# Reading a nanobody's interface with a bacterial response regulator

The starting design is a nanobody (VHH) of 115 residues, and how it sits on its target cannot be modelled with confidence. The target comes from a bacterial response regulator with a CheY-like receiver domain and a winged-helix DNA-binding domain. All structures and outcomes here are computed predictions about the interface, not measurements.

Target sequence: MRTALIIEDNDNNLELIRFILQQAGYRVRFAMTGEEGVQQALTIPPDFIVLDIQLPDINGLEVLKRIRAHPVGKTVPIIAMTSYAMSGDRERLLEAGCTSYIEKPIDPMTVIAQIQAVIGKETS

Starting nanobody: QLQLVESGGGLVQAGGSMRLSCAASRNLDDFIVGWHRQAPGKQRELVAKIDGGTIDYADSVKGRFTISRDNTKNTVYLQMNSLKVEDTAVYYCAAISYINGSMYWGQGTQVTVSS

Modelled complex:
């Protein structure tokens, strides 16, 4: 059973994503600030990270850079959630080290397939 | 709210074995637990983690180290076999709460592997 870390400050969004991932068979941790998310990812890395770019303390680009700067965080899949549709924002996410991105609002009917395209299907 | 105490470290000859214990002050059902080590002059690194039935290891220890849990004793173990001089470090256990994300660390136990 693979584990996810959700980095998301909005209670409603967090509950939705947590529920969707749990129903898909993932064990789920969460962090409600960018700094907390970095600390959790680098202390005991999850199998993948779902990262909301808009956070209350540091922006998601900085979260990406901090995680990727450390050897323990260098390869973990990070799927960014973003409301920004501008092409420059998506390029900056990829350059900062995200593995993929999903445009908000999240579609409950397709989001698991989008995540599994990045990390593969649950195998254990 | 959670206290972690490591024990079992000491001096061991290369090729030998040693078992570390991480005793928790309470039940670990809602926690992911990991063993870390910090060698002199190096950054702390994750060595093994246990999360429910899922276990994972750093490449450098795979096949030599085994993490396990005894829920009746609130204890997580690290069995270390075929020890090498490069395994010399202070070993720490850490736990992260699935309920609120709080992180807890033990104070560490020294492992010294002599050639």
């Amino acid at each position: 059973m693979r584990t996810a870390l959700i980095i998301e400050d909005n209670d409603n969004n967090l509950e939705l994503i947590r529920f969707i991932l749990q129903q898909a068979g993932y064990r789920v941790r969460f962090a409600m600030t960018g700094e907390e998310g970095v600390q959790q990812a680098l202390t005991i890395p999850p199998d993948f990270i779902v990262l909301d770019i808009q956070l209350p303390d540091i922006n998601g680009l900085e979260v990406l850079k901090r995680i990727r700067a450390h050897p323990v965080g260098k390869t973990v899949p990070i799927i960014a959630m973003t409301s920004y549709a501008m092409s420059g924002d998506r390029e900056r996410l990829l350059e900062a080290g995200c593995t993929s991105y999903i445009e908000k609002p999240i579609d409950p009917m397709t989001v698991i397939a989008q995540i599994q395209a990045v990390i593969g299907k649950e195998t254990s | 709210q959670l206290q972690l105490v490591e024990s079992g470290g000491g001096l061991v000859q290369a090729g030998g074995s040693m078992r570390l214990s991480c005793a928790a002050s309470r039940n670990l059902d809602d926690f992911i637990v990991g063993w870390h080590r910090q060698a002199p002059g190096k950054q702390r690194e994750l060595v093994a983690k246990i999360d429910g039935g899922t276990i994972d290891y750093a490449d450098s220890v795979k096949g030599r180290f085994t993490i396990s849990r005894d829920n009746t004793k609130n204890t997580v173990y690290l069995q270390m076999n075929s020890l090498k001089v490069e395994d010399t470090a202070v070993y720490y256990c850490a736990a992260i709460s699935y309920i609120n994300g709080s992180m807890y660390w033990g104070q560490g136990t020294q492992v010294t592997v002599s050639s």

Numbering is sequential along each chain and follows no antibody scheme. Residues belong to the nanobody unless marked as the target's, and CDR1, CDR2 and CDR3 are its binding loops. Each variant is compared with its parent, the best design so far, and substitutions are carried forward only where stated.

## CDR2 and the middle of CDR3

What does D51G do in CDR2?

Prediction: D51G is expected to hurt. Glycine removes a negative charge and loosens the backbone, but neither design has a reliable placement, so contacts cannot explain the result.

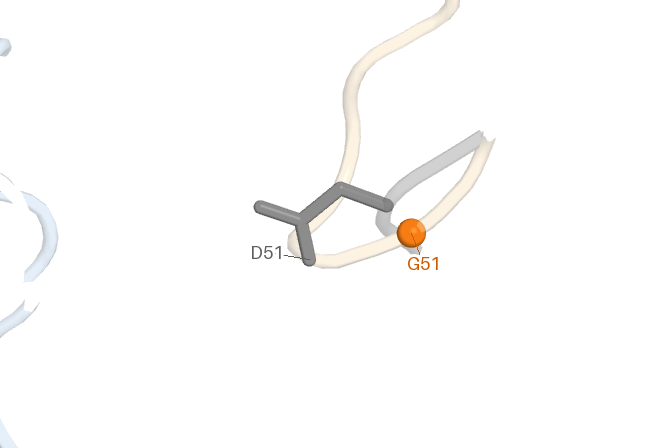
D51G, with the old binder overlaid on the new pose and no target residue near enough to draw; close-ups show old side chains in gray, new ones in orange and target residues in blue. The close-ups each come from a single predicted structure, whose polar contacts are dashed; only those that persist from model to model count as bonds in the text.

What happens with T54R+N100T, in CDR2 and CDR3?

Prediction: The modelled interface improves, and this variant becomes the parent. The nanobody now takes a defined position, with R54 lying against target R2 and forming a salt bridge to target D47, while T100 only grazes target F30. The charge pair is a plausible reason for the gain, though the two substitutions are not tested separately.

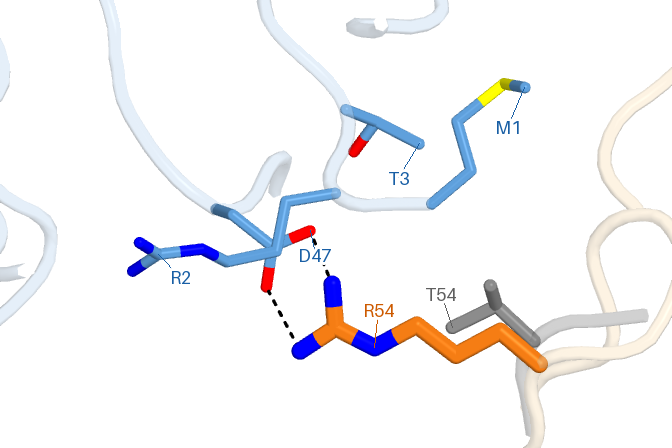
T54R beside target M1, R2, T3 and D47.

## Across CDR1 and CDR2

How does V33T in CDR1 fare?

Prediction: V33T is predicted to be strongly deleterious. V33 makes only light contact with target I44, yet the variant has no dependable placement. Threonine swaps a methyl for a hydroxyl, which may disturb the nanobody's own packing; the contact alone does not explain so large an effect.

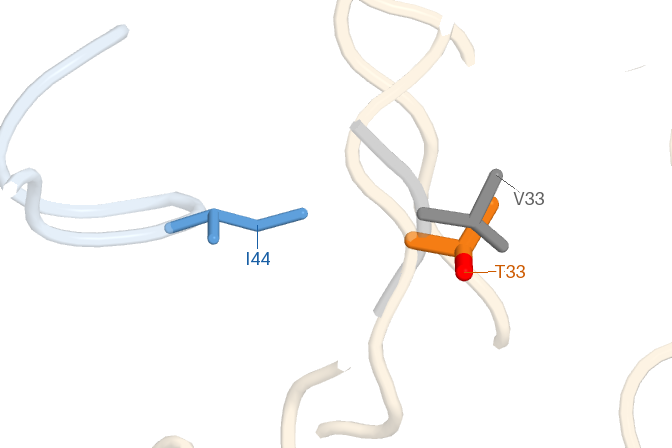
V33T near target I44.

What follows from R54K in CDR2?

Prediction: Predicted binding is weaker. Lysine keeps the salt bridge to target D47 but loses the packing against target R2. This suggests that arginine's broad, flat guanidinium group offers something beyond positive charge.

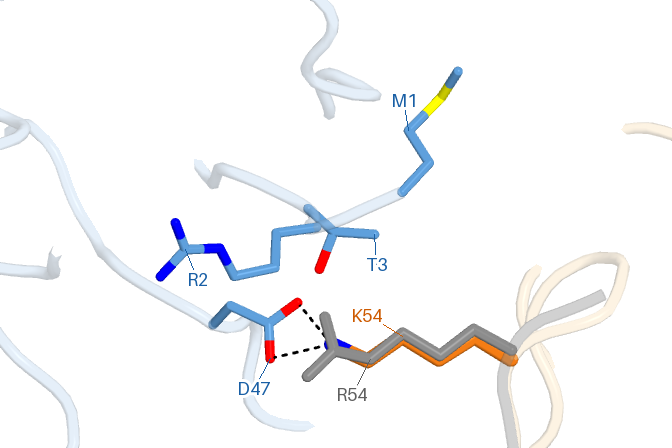
R54K with target M1, R2, T3 and D47.

What about I32L+K49E, in CDR1 and CDR2?

Prediction: The modelled interface deteriorates sharply. In the parent, I32 rests on target R29 and I44, while K49 lies against target I44 and hydrogen-bonds to the backbone of target P45. The variant's position is uncertain. Glutamate cannot replace lysine as a hydrogen-bond donor, and leucine branches differently from isoleucine, so either could be responsible.

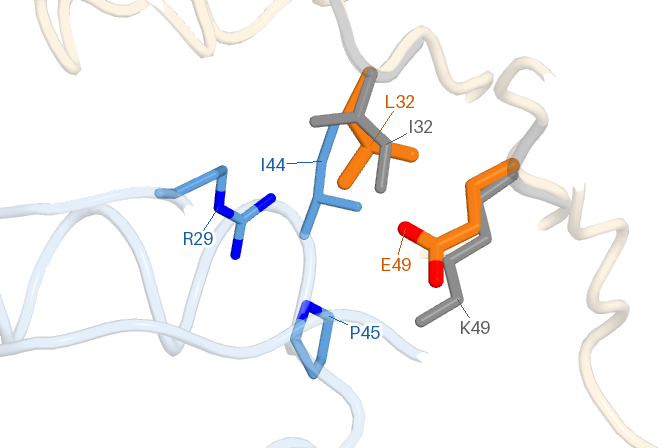
I32L+K49E overlaid on the parent's pose, with target R29, I44 and P45.

How does G34Q+D51T, in the same two loops, compare?

Prediction: The pair is expected to hurt considerably. The parent's G34 just reaches target I44, and D51 forms a salt bridge with target R27; the variant cannot be reliably placed. Glutamine may crowd the space that glycine leaves open, and threonine removes the charge, but their shares are unknown.

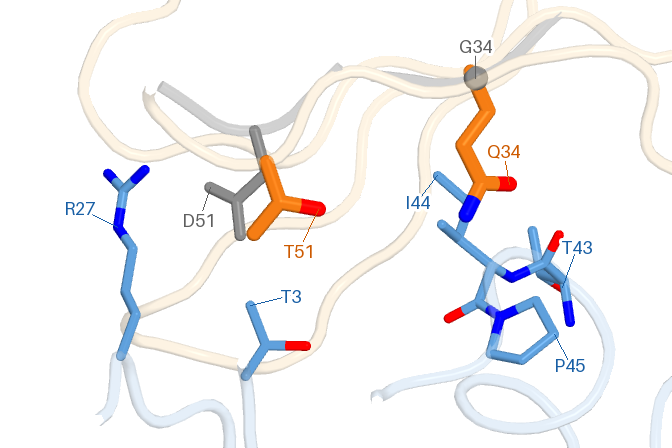
G34Q+D51T overlaid on the parent's pose, with target T3, R27, T43, I44 and P45.

What is the effect of D51E in CDR2?

Prediction: Predicted binding is much weaker. D51 pairs with target R27, and although glutamate keeps the charge, no trustworthy arrangement emerges. Side-chain length seems to matter here, since the only difference is one methylene group.

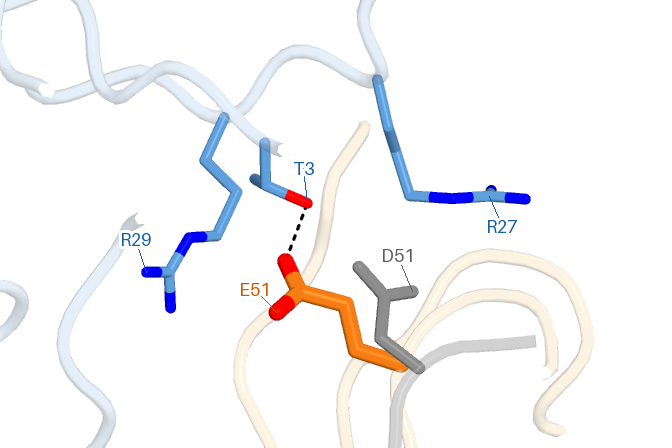
D51E alongside target T3, R27 and R29.

## CDR3 and its neighbouring loops

What does I96D do in CDR3?

Prediction: I96D is predicted to be highly deleterious. I96 nestles among target R29, Q40, T43 and I44, and with aspartate the complex is poorly defined. A short, charged side chain probably fills this site badly and is costly to shield from water.

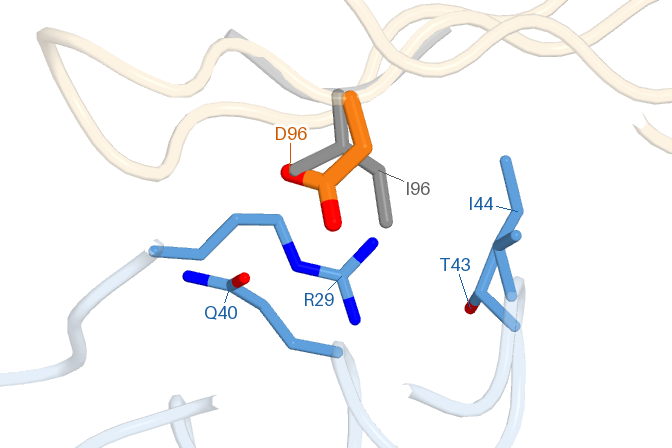
I96D overlaid on the parent's pose, with target R29, Q40, T43 and I44.

And I96L at the same position?

Prediction: I96L is also expected to hurt greatly. The packing against target R29, Q40, T43 and I44 gives way to an uncertain placement. Leucine matches isoleucine in size and nonpolar character, so the site appears to depend on shape, including isoleucine's branch next to the backbone.

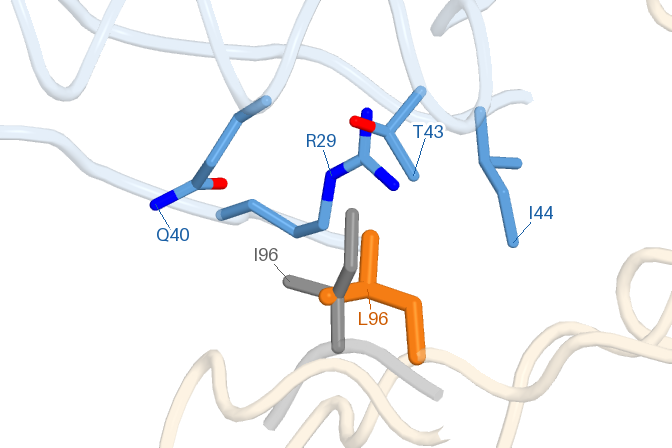
I96L among target R29, Q40, T43 and I44.

What comes of K49M+Y98A, in CDR2 and CDR3?

Prediction: The modelled interface deteriorates severely. In the parent, K49 meets target I44 and P45, and Y98 lies along the target strand at R27, V28 and R29. The variant has no clear position. Methionine cannot donate lysine's hydrogen bond and alanine lacks the aromatic ring, so both losses may contribute.

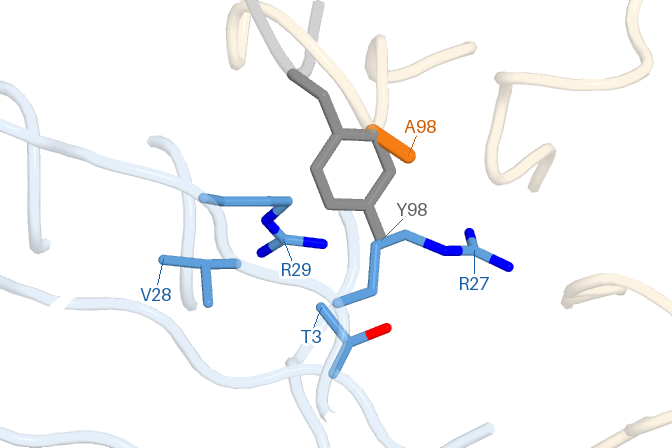
Y98A with target T3, R27, V28 and R29.

How does D29Q+A94Y, in CDR1 and CDR3, fare?

Prediction: Predicted binding is far weaker. D29 uses its backbone to hydrogen-bond to target R27, and A94 brushes target T43 and I44; the variant's contacts cannot be assigned. Glutamine could in principle keep a backbone bond, making crowding by tyrosine a reasonable but unproven explanation.

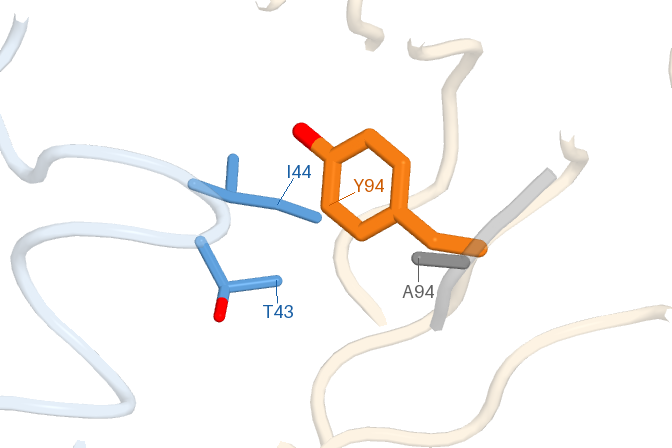
A94Y overlaid on the parent's pose, with target T43 and I44.

## Side chains around the target helix

What happens with I32V in CDR1?

Prediction: I32V is expected to help greatly, and it joins T54R+N100T in the parent. Valine touches target R29 and I44, just as isoleucine does. The unchanged partners do not explain the gain, though removing one carbon while keeping the branch near the backbone may ease a tight fit.

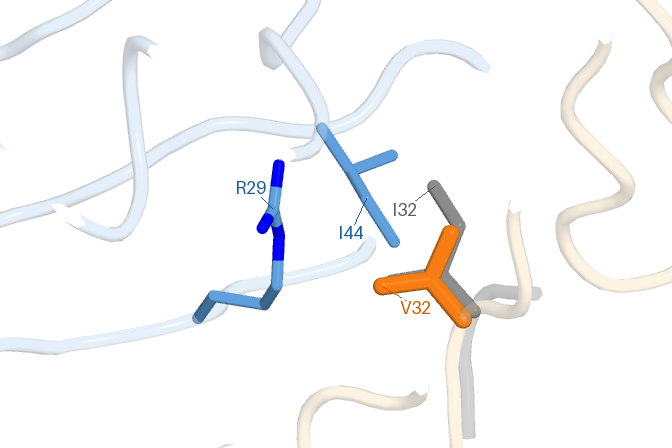
I32V beside target R29 and I44.

What is the effect of I96R in CDR3?

Prediction: I96R is predicted to be strongly deleterious. In this parent, I96 sits against target R29, Q40 and I44, whereas the variant cannot be positioned with confidence. Repulsion from target R29 may play a part, but the aspartate and leucine results point to a broader need for isoleucine's shape.

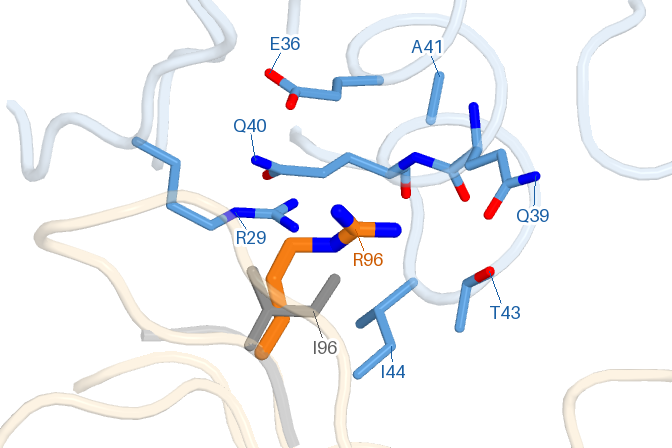
I96R overlaid on the parent's pose, with target residues including R29, Q40, T43 and I44.

What does M103I do further along CDR3?

Prediction: Predicted binding is stronger, and M103I is carried forward. Methionine contacts target Q39, Q40 and T43 on the helix, and isoleucine keeps only target Q39 and Q40. Meanwhile, I96 picks up target T43 and framework L46 meets target P45. The more compact side chain may let the surrounding surfaces settle closer together.

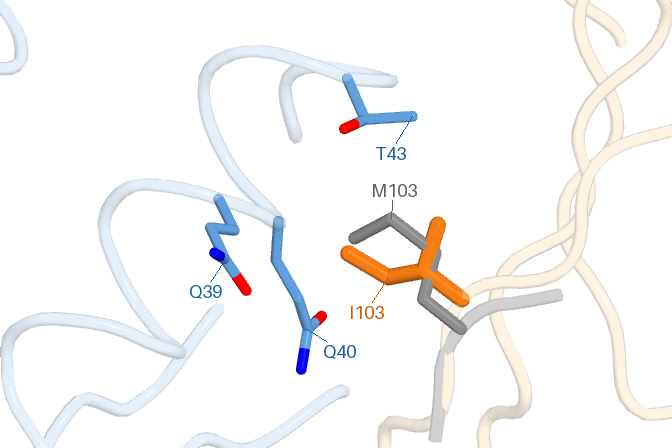
M103I with target Q39, Q40 and T43.

## Small residues in CDR2 and CDR3

How does D51T in CDR2 fare on its own?

Prediction: The modelled interface deteriorates. In the current parent, D51 hydrogen-bonds to target T3, while threonine only skims target M1, T3, I44, P45 and D47. Y98 also loses its hydrogen bond to target T3. A new bond between the backbones of G52 and target M1 apparently does not compensate.

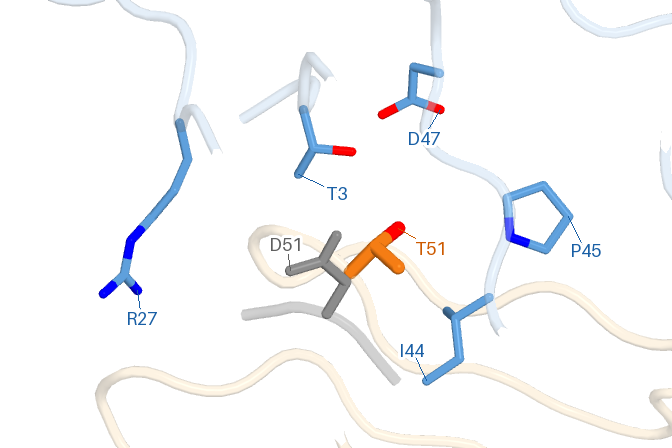
D51T amid target T3, R27, I44, P45 and D47.

What about G52D, one position along?

Prediction: G52D is predicted to be roughly neutral, so the parent keeps glycine. A glancing contact with target R27 becomes packing and a salt bridge. That gain may be offset by the cost of stripping water from the charges or losing glycine's backbone freedom.

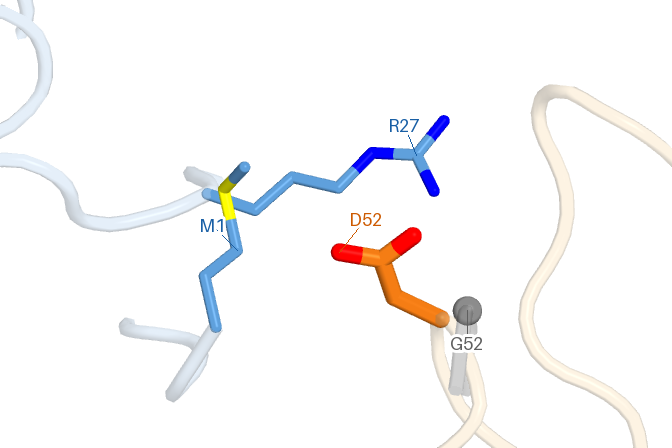
G52D near target M1 and R27.

What follows from G101N in CDR3?

Prediction: G101N is expected to hurt substantially. The backbone of G101 hydrogen-bonds to target Q40, whereas asparagine leans on target F30 and bonds to its backbone. The switch of partners suggests a shift in the loop that costs more than the new contacts return.

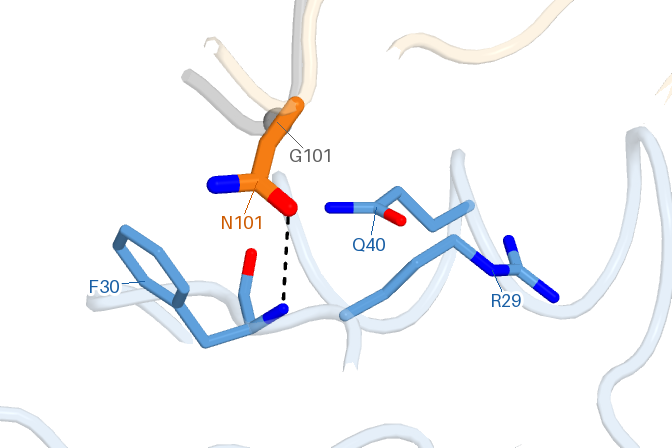
G101N with target R29, F30 and Q40.

## The interface as a whole

The best design overall carries I32V+T54R+N100T+M103I. Its predicted binding is far stronger than that of the start, and its interface is modelled with confidence.

Final nanobody: QLQLVESGGGLVQAGGSMRLSCAASRNLDDFVVGWHRQAPGKQRELVAKIDGGRIDYADSVKGRFTISRDNTKNTVYLQMNSLKVEDTAVYYCAAISYITGSIYWGQGTQVTVSS

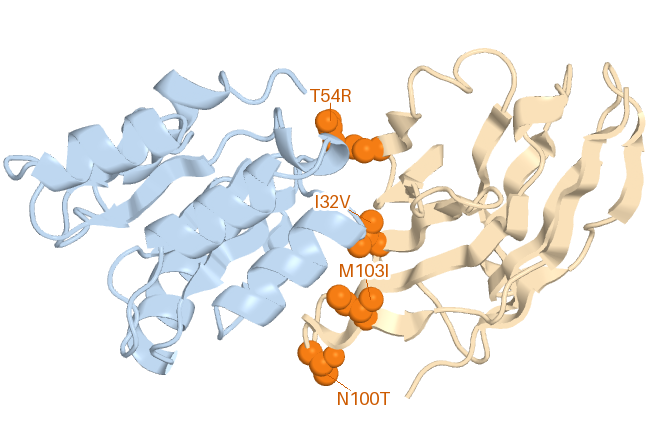
The final complex, with the target in pale blue, the nanobody in pale orange and side chains that differ from the start as orange spheres.

The predictions favor closely fitted, branched nonpolar side chains against target R29 and the target stretch from Q39 to I44: valine at nanobody position 32, and isoleucine at 96 and 103. Framework H36 and W105 add contacts to target T43, and L46 to target P45, though none is varied.

Around that core, they favor R54 for both charge and packing, D51 for short-reach polar contact near target T3 and R27, and G101 for its backbone bond to target Q40. D29 and D30 engage target R27 through a backbone hydrogen bond and a salt bridge, respectively. K49 and Y98 also look worth keeping, although the evidence comes from paired substitutions.

The predictions disfavor charge or altered branching at 96, threonine at 33, a longer or uncharged replacement at 51, asparagine at 101, and possibly bulk at 34 and 94. On this modelled surface, exact fit counts for more than chemical resemblance or an added contact.